Scientist: A tyrosine sits amid the largely helical site on our target, a hemerythrin family protein from Aliamphritea. The binder is an antibody Fv, with its heavy chain (HC) and light chain (LC) each numbered sequentially.

Target: MEKTSDLIWQDTQHQELFRLIDKIKEDGVEADIFVRLYDYAEHHFSLEEAYMRESGYPDIESHIAAHNKFRQELTNMVTQHHDYDEVLRESLATFLSEWLKRHIWGVDKQFEAYILSSDIK

Starting design: VH: EVQLVESGGGLVQPGGSLRLSCAASGFTLRYYFIHWVRQAPGKGLEWVARILAKFRITNYADSVKGRFTISADTSKNTAYLQMNSLRAEDTAVYYCARSLLPFGSGYLAYWGQGTLVTVSS VL: DIQMTQSPSSLSASVGDRVTITCRASQDIDSYLAWYQQKPGKAPKLLIYSAFILQSGVPSRFSGSGSGTDFTLTISSLQPEDFATYYCQQSFETPLTFGQGTKVEIK

A model of the two together, with the target as the first chain:
């Protein structure tokens, strides 16, 4: 996967998220992979939000709102589907991939620019 | 209000069996990891098992694997711990706990008050 | 399995003291760490998750730090209600494991 951020930790976490998303589509993969992805996404969001607070990022509320909308949409998708089957796995992988790309090249890029332009480093 | 109430503890002889219940209210149990954590008298906390009913995911500590079975009845919003081949070292207060977030695996945000299991001849 | 080692096992402190408890994981667990407070006869209470995020309703005198293998819980100004046993717990992988506990007692 091409580099997504000049912040090393952020790029590393984006790469891991895409790797886990790709694994969801593999045949024979158990629901445990979704749980690992979910935990990692929450870990990623928590670290971003904490860093935004420490750095005084002015657009933190809109970024948190984007994370919350993701949580809601993901929860709705999973709760409305009966089984962890191929249909759900393909739907999850598509949703997660498209959402993550939009998030990375949108609000995460705005935060990256703020940090790189500030005294925080 | 999120609540967890354990029941089913008591005195049992070595080699015996006991079933613990964890009645949940204020949330839909199916979508959260429910954990059992035990604490022997005067000792620390030991994680025992967890279940995510939506995806039928279960995990066990090595010390109880093969002897304990975690399950859930989502129609009763209740989790269970079936304990077989009980040993004296299983003597503990048993807590059930719910994860912080739906589908999130490891942070135990809500706890019951515990039920005592005593394994003694 | 990931072993969690807390230091110290116990400490004595006075109201108003700054208290620091450390927790070491036997392998890199990133920031997948929680801190719990437990008072005698009560269930544990989640204080901090993701190593540094304060759980709702927890006083701001509690803070957490660290990543990788070394973690710290700090109470900036100890209050009478903070005398308890504190546990760290890794959530990186199953089996979930706790530190052995740190008892904070009145001096």
């Amino acid at each position: 996967m091409e580099k997504t951020s000049d912040l090393i930790w952020q790029d590393t976490q984006h790469q891991e998220l895409f790797r886990l998303i790709d694994k969801i589509k593999e045949d024979g993969v158990e629901a445990d992979i979704f749980v690992r992805l979910y935990d990692y996404a929450e870990h990623h969001f928590s670290l971003e939000e904490a860093y935004m607070r420490e750095s005084g990022y002015p657009d933190i509320e809109s970024h948190i709102a984007a994370h919350n909308k993701f949580r809601q949409e993901l929860t709705n998708m999973v709760t409305q589907h009966h089984d962890y089957d191929e249909v759900l796995r393909e739907s999850l992988a598509t949703f997660l991939s498209e959402w993550l790309k939009r998030h990375i090249w949108g609000v995460d890029k705005q935060f990256e620019a703020y940090i790189l332009s500030s005294d925080i480093k | 209000e999120v609540q967890l109430v354990e029941s089913g503890g008591g005195l049992v002889q070595p080699g015996g069996s006991l079933r613990l219940s964890c009645a949940a209210s204020g949330f839909t149990l199916r979508y959260y990891f429910i954990h059992w954590v035990r604490q022997a008298p005067g000792k620390g906390l030991e994680w025992v098992a967890r279940i995510l009913a939506k995806f039928r995911i279960t995990n066990y500590a090595d010390s109880v694997k093969g002897r304990f079975t975690i399950s859930a009845d989502t129609s009763k919003n209740t989790a269970y711990l079936q304990m077989n081949s009980l040993r004296a070292e299983d003597t503990a207060v048993y807590y059930c706990a719910r994860s912080l977030l739906p589908f999130g695996s490891g942070y135990l945000a809500y706890w019951g008050q515990g039920t005592l299991v005593t394994v003694s001849s | 399995d990931i072993q969690m080692t807390q230091s110290p096992s116990s400490l004595s402190a006075s109201v108003g003291d700054r208290v620091t408890i450390t927790c070491r994981a036997s392998q890199d667990i990133d920031s997948y760490l929680a801190w719990y407070q437990q008072k005698p006869g009560k269930a544990p209470k989640l204080l901090i998750y993701s190593a540094f995020i304060l759980q709702s309703g927890v006083p701001s005198r509690f803070s957490g730090s660290g990543s990788g293998t070394d973690f710290t819980l700090t109470i900036s100004s100890l209050q009478p209600e903070d005398f308890a046993t504190y546990y760290c717990q890794q959530s990186f992988e199953t089996p979930l494991t706790f530190g052995q506990g740190t008892k904070v007692e009145i001096k």

Colleague: That tyrosine is target Y38. All structures and binding effects here come from prediction, not from laboratory measurement.

Scientist: The starting design is our first reference. What does HC F103I do? That CDR-H3 phenylalanine rests against target F34, Y38, T75 and V78.

Colleague: Predicted binding is weaker, and the model cannot place the complex reliably. Isoleucine probably cannot fill the space between those helices as a broad, flat ring does.

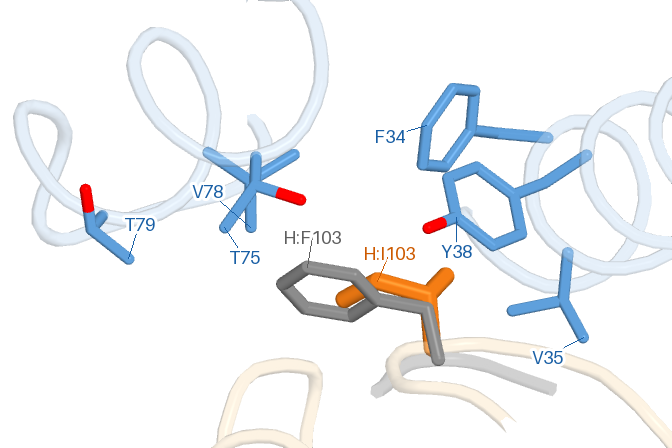
HC F103I near target F34, Y38, T75 and V78, with the old side chain gray, the new one orange and the target's residues blue. Each close-up shows one of several predicted models, with close polar atoms joined by dashes; some don't hold up in repeat predictions, and the text doesn't count them.

Scientist: And HC P102I, where the proline's backbone hydrogen-bonds to target Y38?

Colleague: The calculation disfavors it, leaving no dependable arrangement to inspect. Proline restricts the backbone, so it may help shape the loop presenting HC F103.

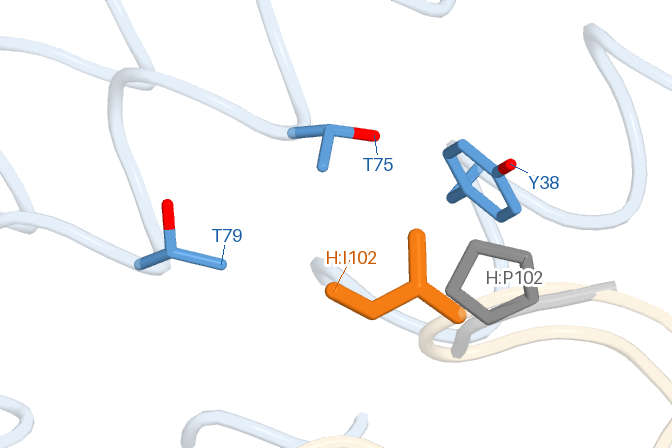
HC P102I beside target Y38, T75 and T79.

Scientist: HC S105 hydrogen-bonds to target D39 through both backbone and side chain. What about HC S105K?

Colleague: The design is far less likely to bind, by the model, and its placement is uncertain. Lysine could complement aspartate's charge, but it may be too long where a small hydroxyl fits.

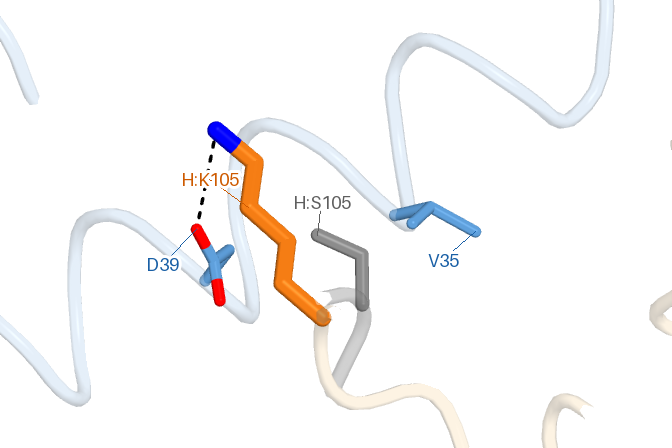
HC S105K with target V35 and D39.

Scientist: Next is HC L101N, replacing a leucine that leans on target E42.

Colleague: The modelled interaction gets stronger, so this becomes the reference. Asparagine only grazes target Y38 and E42. Contacts don't explain the gain, though a polar group may suit an acidic neighbor better.

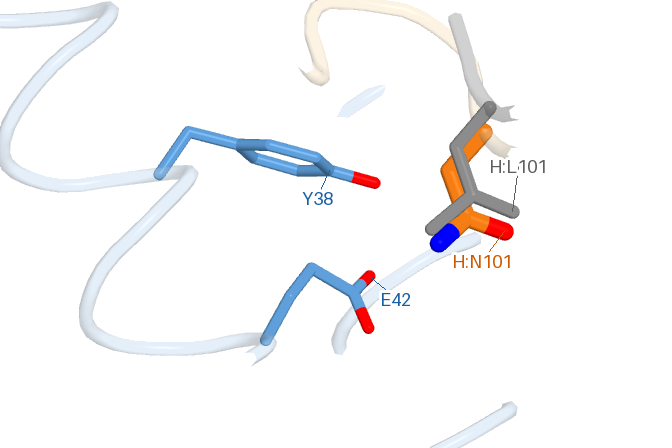
HC L101N near target Y38 and E42.

Scientist: In CDR-H2, HC K54 touches target V78 and hydrogen-bonds to the backbone of V78, H81 and H82. How does HC K54F fare?

Colleague: Predicted binding is stronger, and the substitution joins the reference. The ring nestles against target V78, D83, Y84 and L88, while HC R30 picks up a bond to the target H82 backbone. Covering that partly hydrophobic patch seems to outweigh losing the lysine's bonds and the HC S105 side-chain bond to target D39.

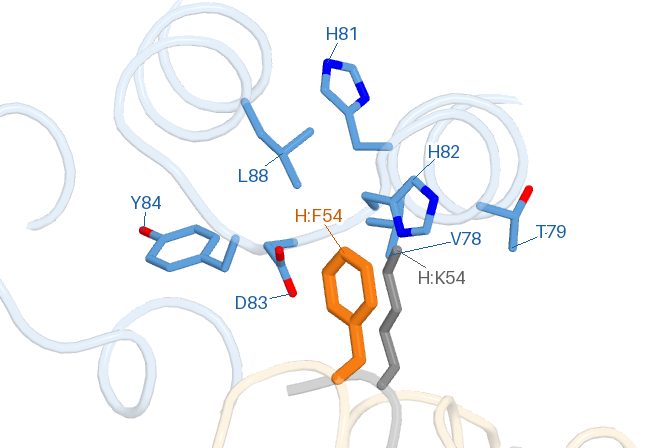
HC K54F among target V78, H81, H82, D83, Y84 and L88.

Scientist: What about HC G106S, at a glycine with no lasting target contact?

Colleague: It is predicted to be harmless but brings no gain, so the reference stands. Serine makes no lasting contact either.

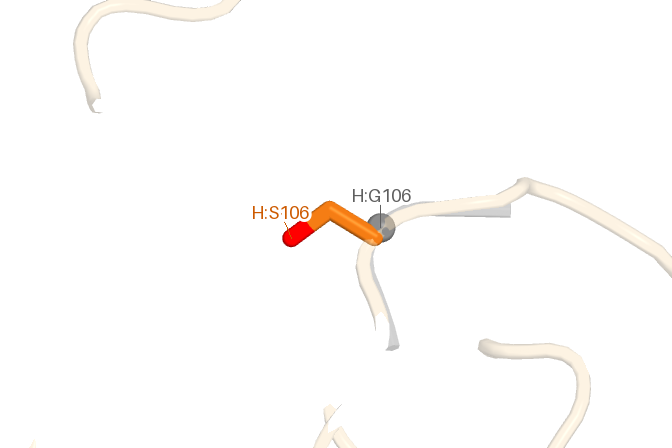
HC G106S, with no target residue close enough to draw.

Scientist: This trial combines HC F55L + LC D30P + LC S50T. HC F55 lies against target A31 and Y84, LC D30 touches and hydrogen-bonds to target H43, and LC S50 brushes target S46.

Colleague: Predicted binding is about unchanged, and none is kept. Leucine retains both contacts, proline gives up the bond to H43, and threonine sits closer against S46. Gains and losses may cancel, but the trial cannot separate them.

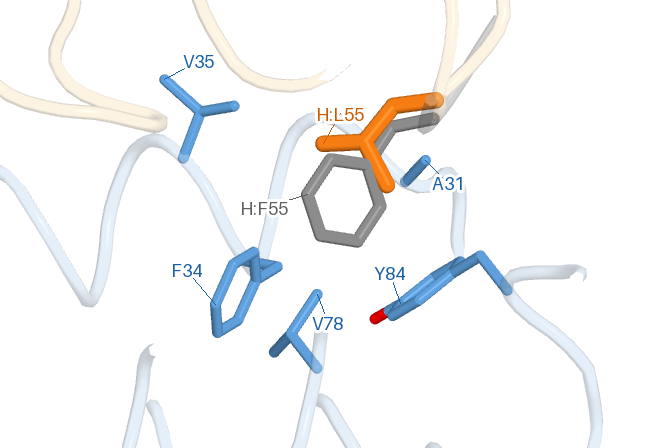
HC F55L near target A31, F34 and Y84.

Scientist: And HC G104K? The glycine just skims target V35, Y38 and D39.

Colleague: The modelled interaction gets much weaker. Lysine forms a salt bridge with target E42, but HC F103 loses target T75 and HC I57 loses target A31. The loop probably needs glycine's small size or backbone freedom more than an extra charge pair.

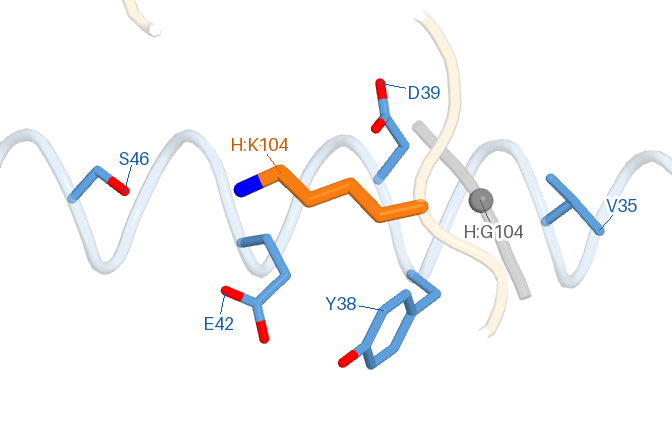
HC G104K with target V35, Y38, D39 and E42.

Scientist: Next comes HC Y31H + HC F55L + LC F52T. The old residues touch, respectively, target V78 and T79, A31 and Y84, and A50.

Colleague: The calculation strongly disfavors this set. Histidine keeps only T79, leucine keeps both partners, and threonine leaves A50 and scarcely reaches target L47. HC F55L also appears in the earlier neutral combination, so I suspect the other substitutions, though neither is isolated.

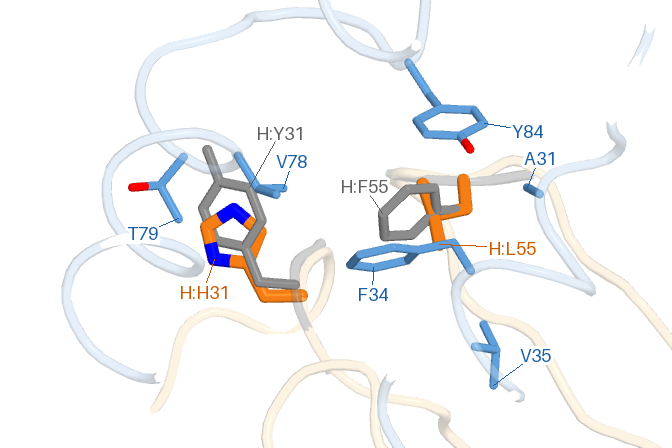
HC F55L + HC Y31H near target A31, V78, T79 and Y84.

Scientist: How about HC F54Y + HC P102T + LC Y32W? HC F54 covers target V78, D83, Y84 and L88, HC P102 now only brushes target Y38, and LC Y32 meets target H43.

Colleague: That design is less likely to bind, by the model. Yet tyrosine adds bonds to the backbone of target H81 and Y84, and tryptophan spreads across target D39, Y40 and H43. Threonine grazes target Y38 and T75. Losing proline could again be costly, but any of these substitutions might contribute.

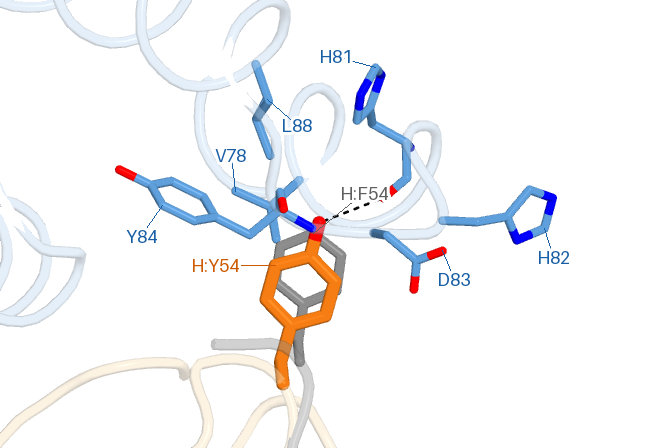
HC F54Y among target V78, H81, H82, Y84 and L88.

Scientist: Now HC R30E + HC F55G + HC I57V. The arginine bonds to the target H82 backbone, the phenylalanine touches target A31 and Y84, and the isoleucine covers target A31, D32 and V35.

Colleague: Together they are predicted to be harmful. Glutamate finds no stable partner, glycine hardly reaches A31 or Y84, and valine keeps only A31. Reduced coverage may be responsible, or a negative charge near target D83.

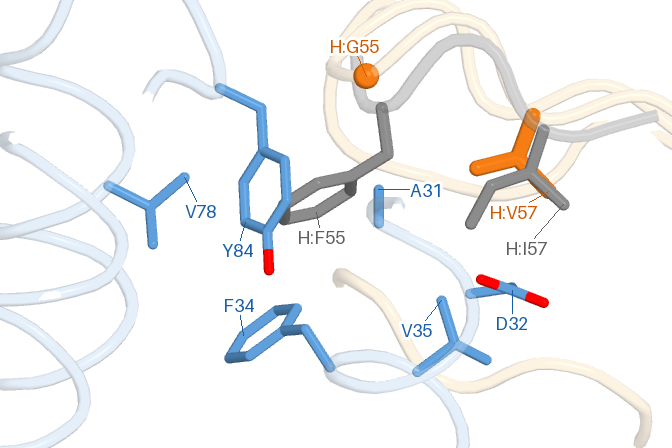
HC F55G + HC I57V beside target A31, D32, V35 and Y84.

Scientist: What happens with HC G106S + LC Y32F + LC S50T? The glycine has no lasting contact, the tyrosine rests on target H43, and the serine brushes target S46.

Colleague: Predicted binding is stronger, and all three enter the reference. Phenylalanine contacts target Y40 as well as H43, threonine meets target L47, and the new serine grazes target D39. HC S105 also regains its side-chain bond to D39. Since HC G106S alone is neutral, better nonpolar contact from the LC is a plausible cause, though the credit belongs to the set.

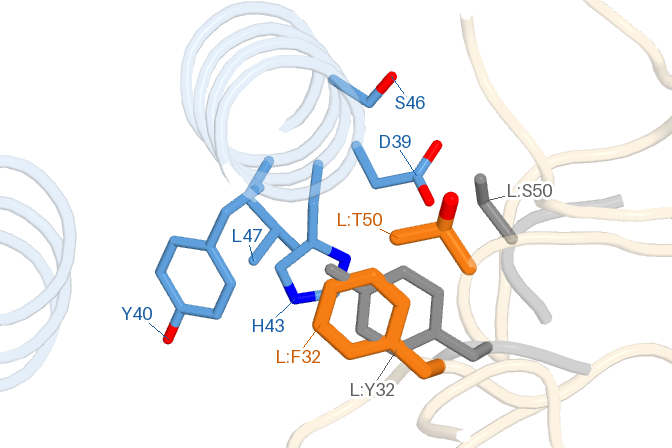
LC Y32F + LC S50T near target Y40, H43, S46 and L47.

Scientist: With that ring against target Y40 and H43, what does LC F32L do?

Colleague: The modelled interaction gets weaker. Leucine keeps H43 but loses Y40, suggesting that hydrophobicity is not enough without the ring's reach.

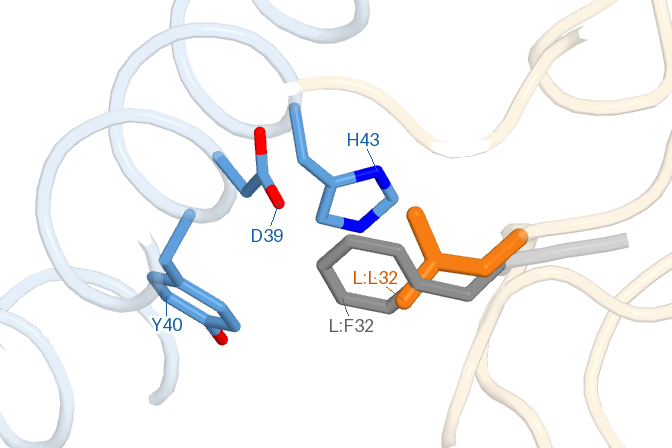
LC F32L with target D39, Y40 and H43.

Scientist: And HC I57L, where isoleucine now touches target A31 and D32?

Colleague: The calculation shows no real preference, so isoleucine stays. Leucine adds target V35, but either shape apparently serves.

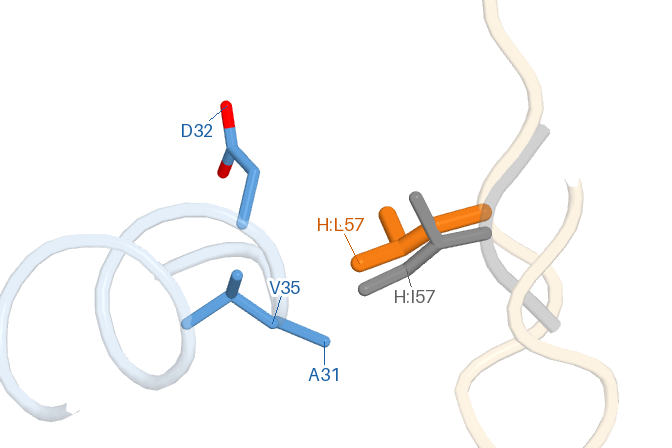
HC I57L beside target A31, D32 and V35.

Scientist: What about LC F52Y, at the ring lying against target L47 and A50?

Colleague: Predicted binding holds about level, and the reference is unchanged. Tyrosine keeps both contacts, so the ring probably does the work and the hydroxyl adds little.

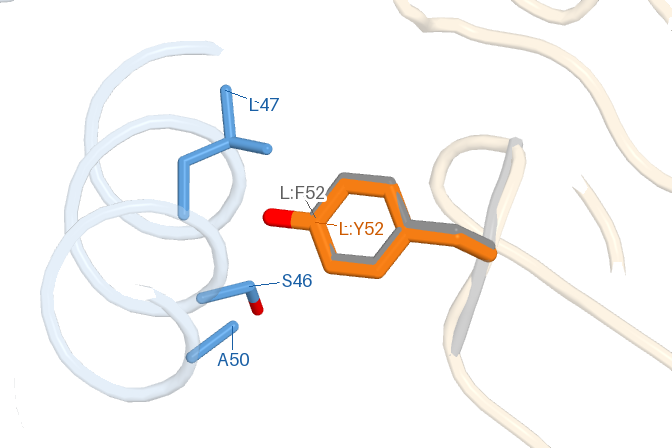
LC F52Y near target S46, L47 and A50.

Scientist: Which design comes out best overall?

Colleague: The one carrying HC K54F + HC L101N + HC G106S + LC Y32F + LC S50T. Its predicted binding is far stronger than the starting design's, and its interface is modelled with confidence.

Final design: VH: EVQLVESGGGLVQPGGSLRLSCAASGFTLRYYFIHWVRQAPGKGLEWVARILAFFRITNYADSVKGRFTISADTSKNTAYLQMNSLRAEDTAVYYCARSLNPFGSSYLAYWGQGTLVTVSS VL: DIQMTQSPSSLSASVGDRVTITCRASQDIDSFLAWYQQKPGKAPKLLIYTAFILQSGVPSRFSGSGSGTDFTLTISSLQPEDFATYYCQQSFETPLTFGQGTKVEIK

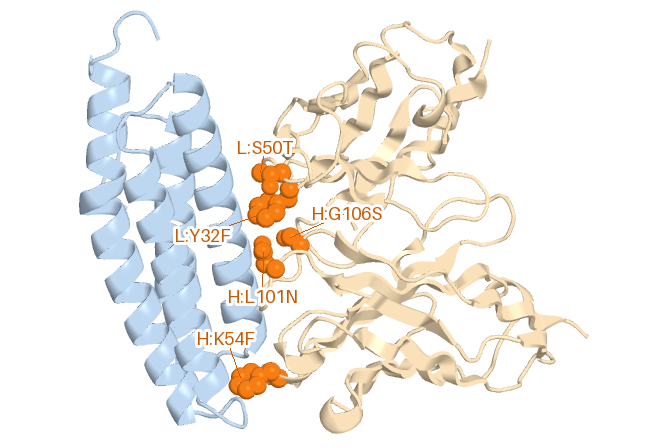
The final complex, with the target pale blue, the binder pale orange and the side chains that differ from the start as orange spheres.

Scientist: So what does this target want from a binder?

Colleague: The predictions favor well-placed aromatic rings: HC F103 against target Y38, T75 and V78, HC F54 against target V78, Y84 and L88, and LC F32 against target Y40 and H43. At LC 52, either phenylalanine or tyrosine covers target L47 and A50, and at HC 57 either isoleucine or leucine serves.

In CDR-H3, they favor polar HC N101, proline at HC 102, glycine at HC 104 and a small hydrogen-bonding HC S105 facing target D39. The final model also pairs HC R30 and R56 with target D83, and sets HC Y31 and F55 against nonpolar surface, though no trial isolates their value.

The calculation argues against lysine at HC 104 or 105, despite the nearby acidic residues, and against trading the rings at HC 103 or LC 32 for the aliphatic side chains tried.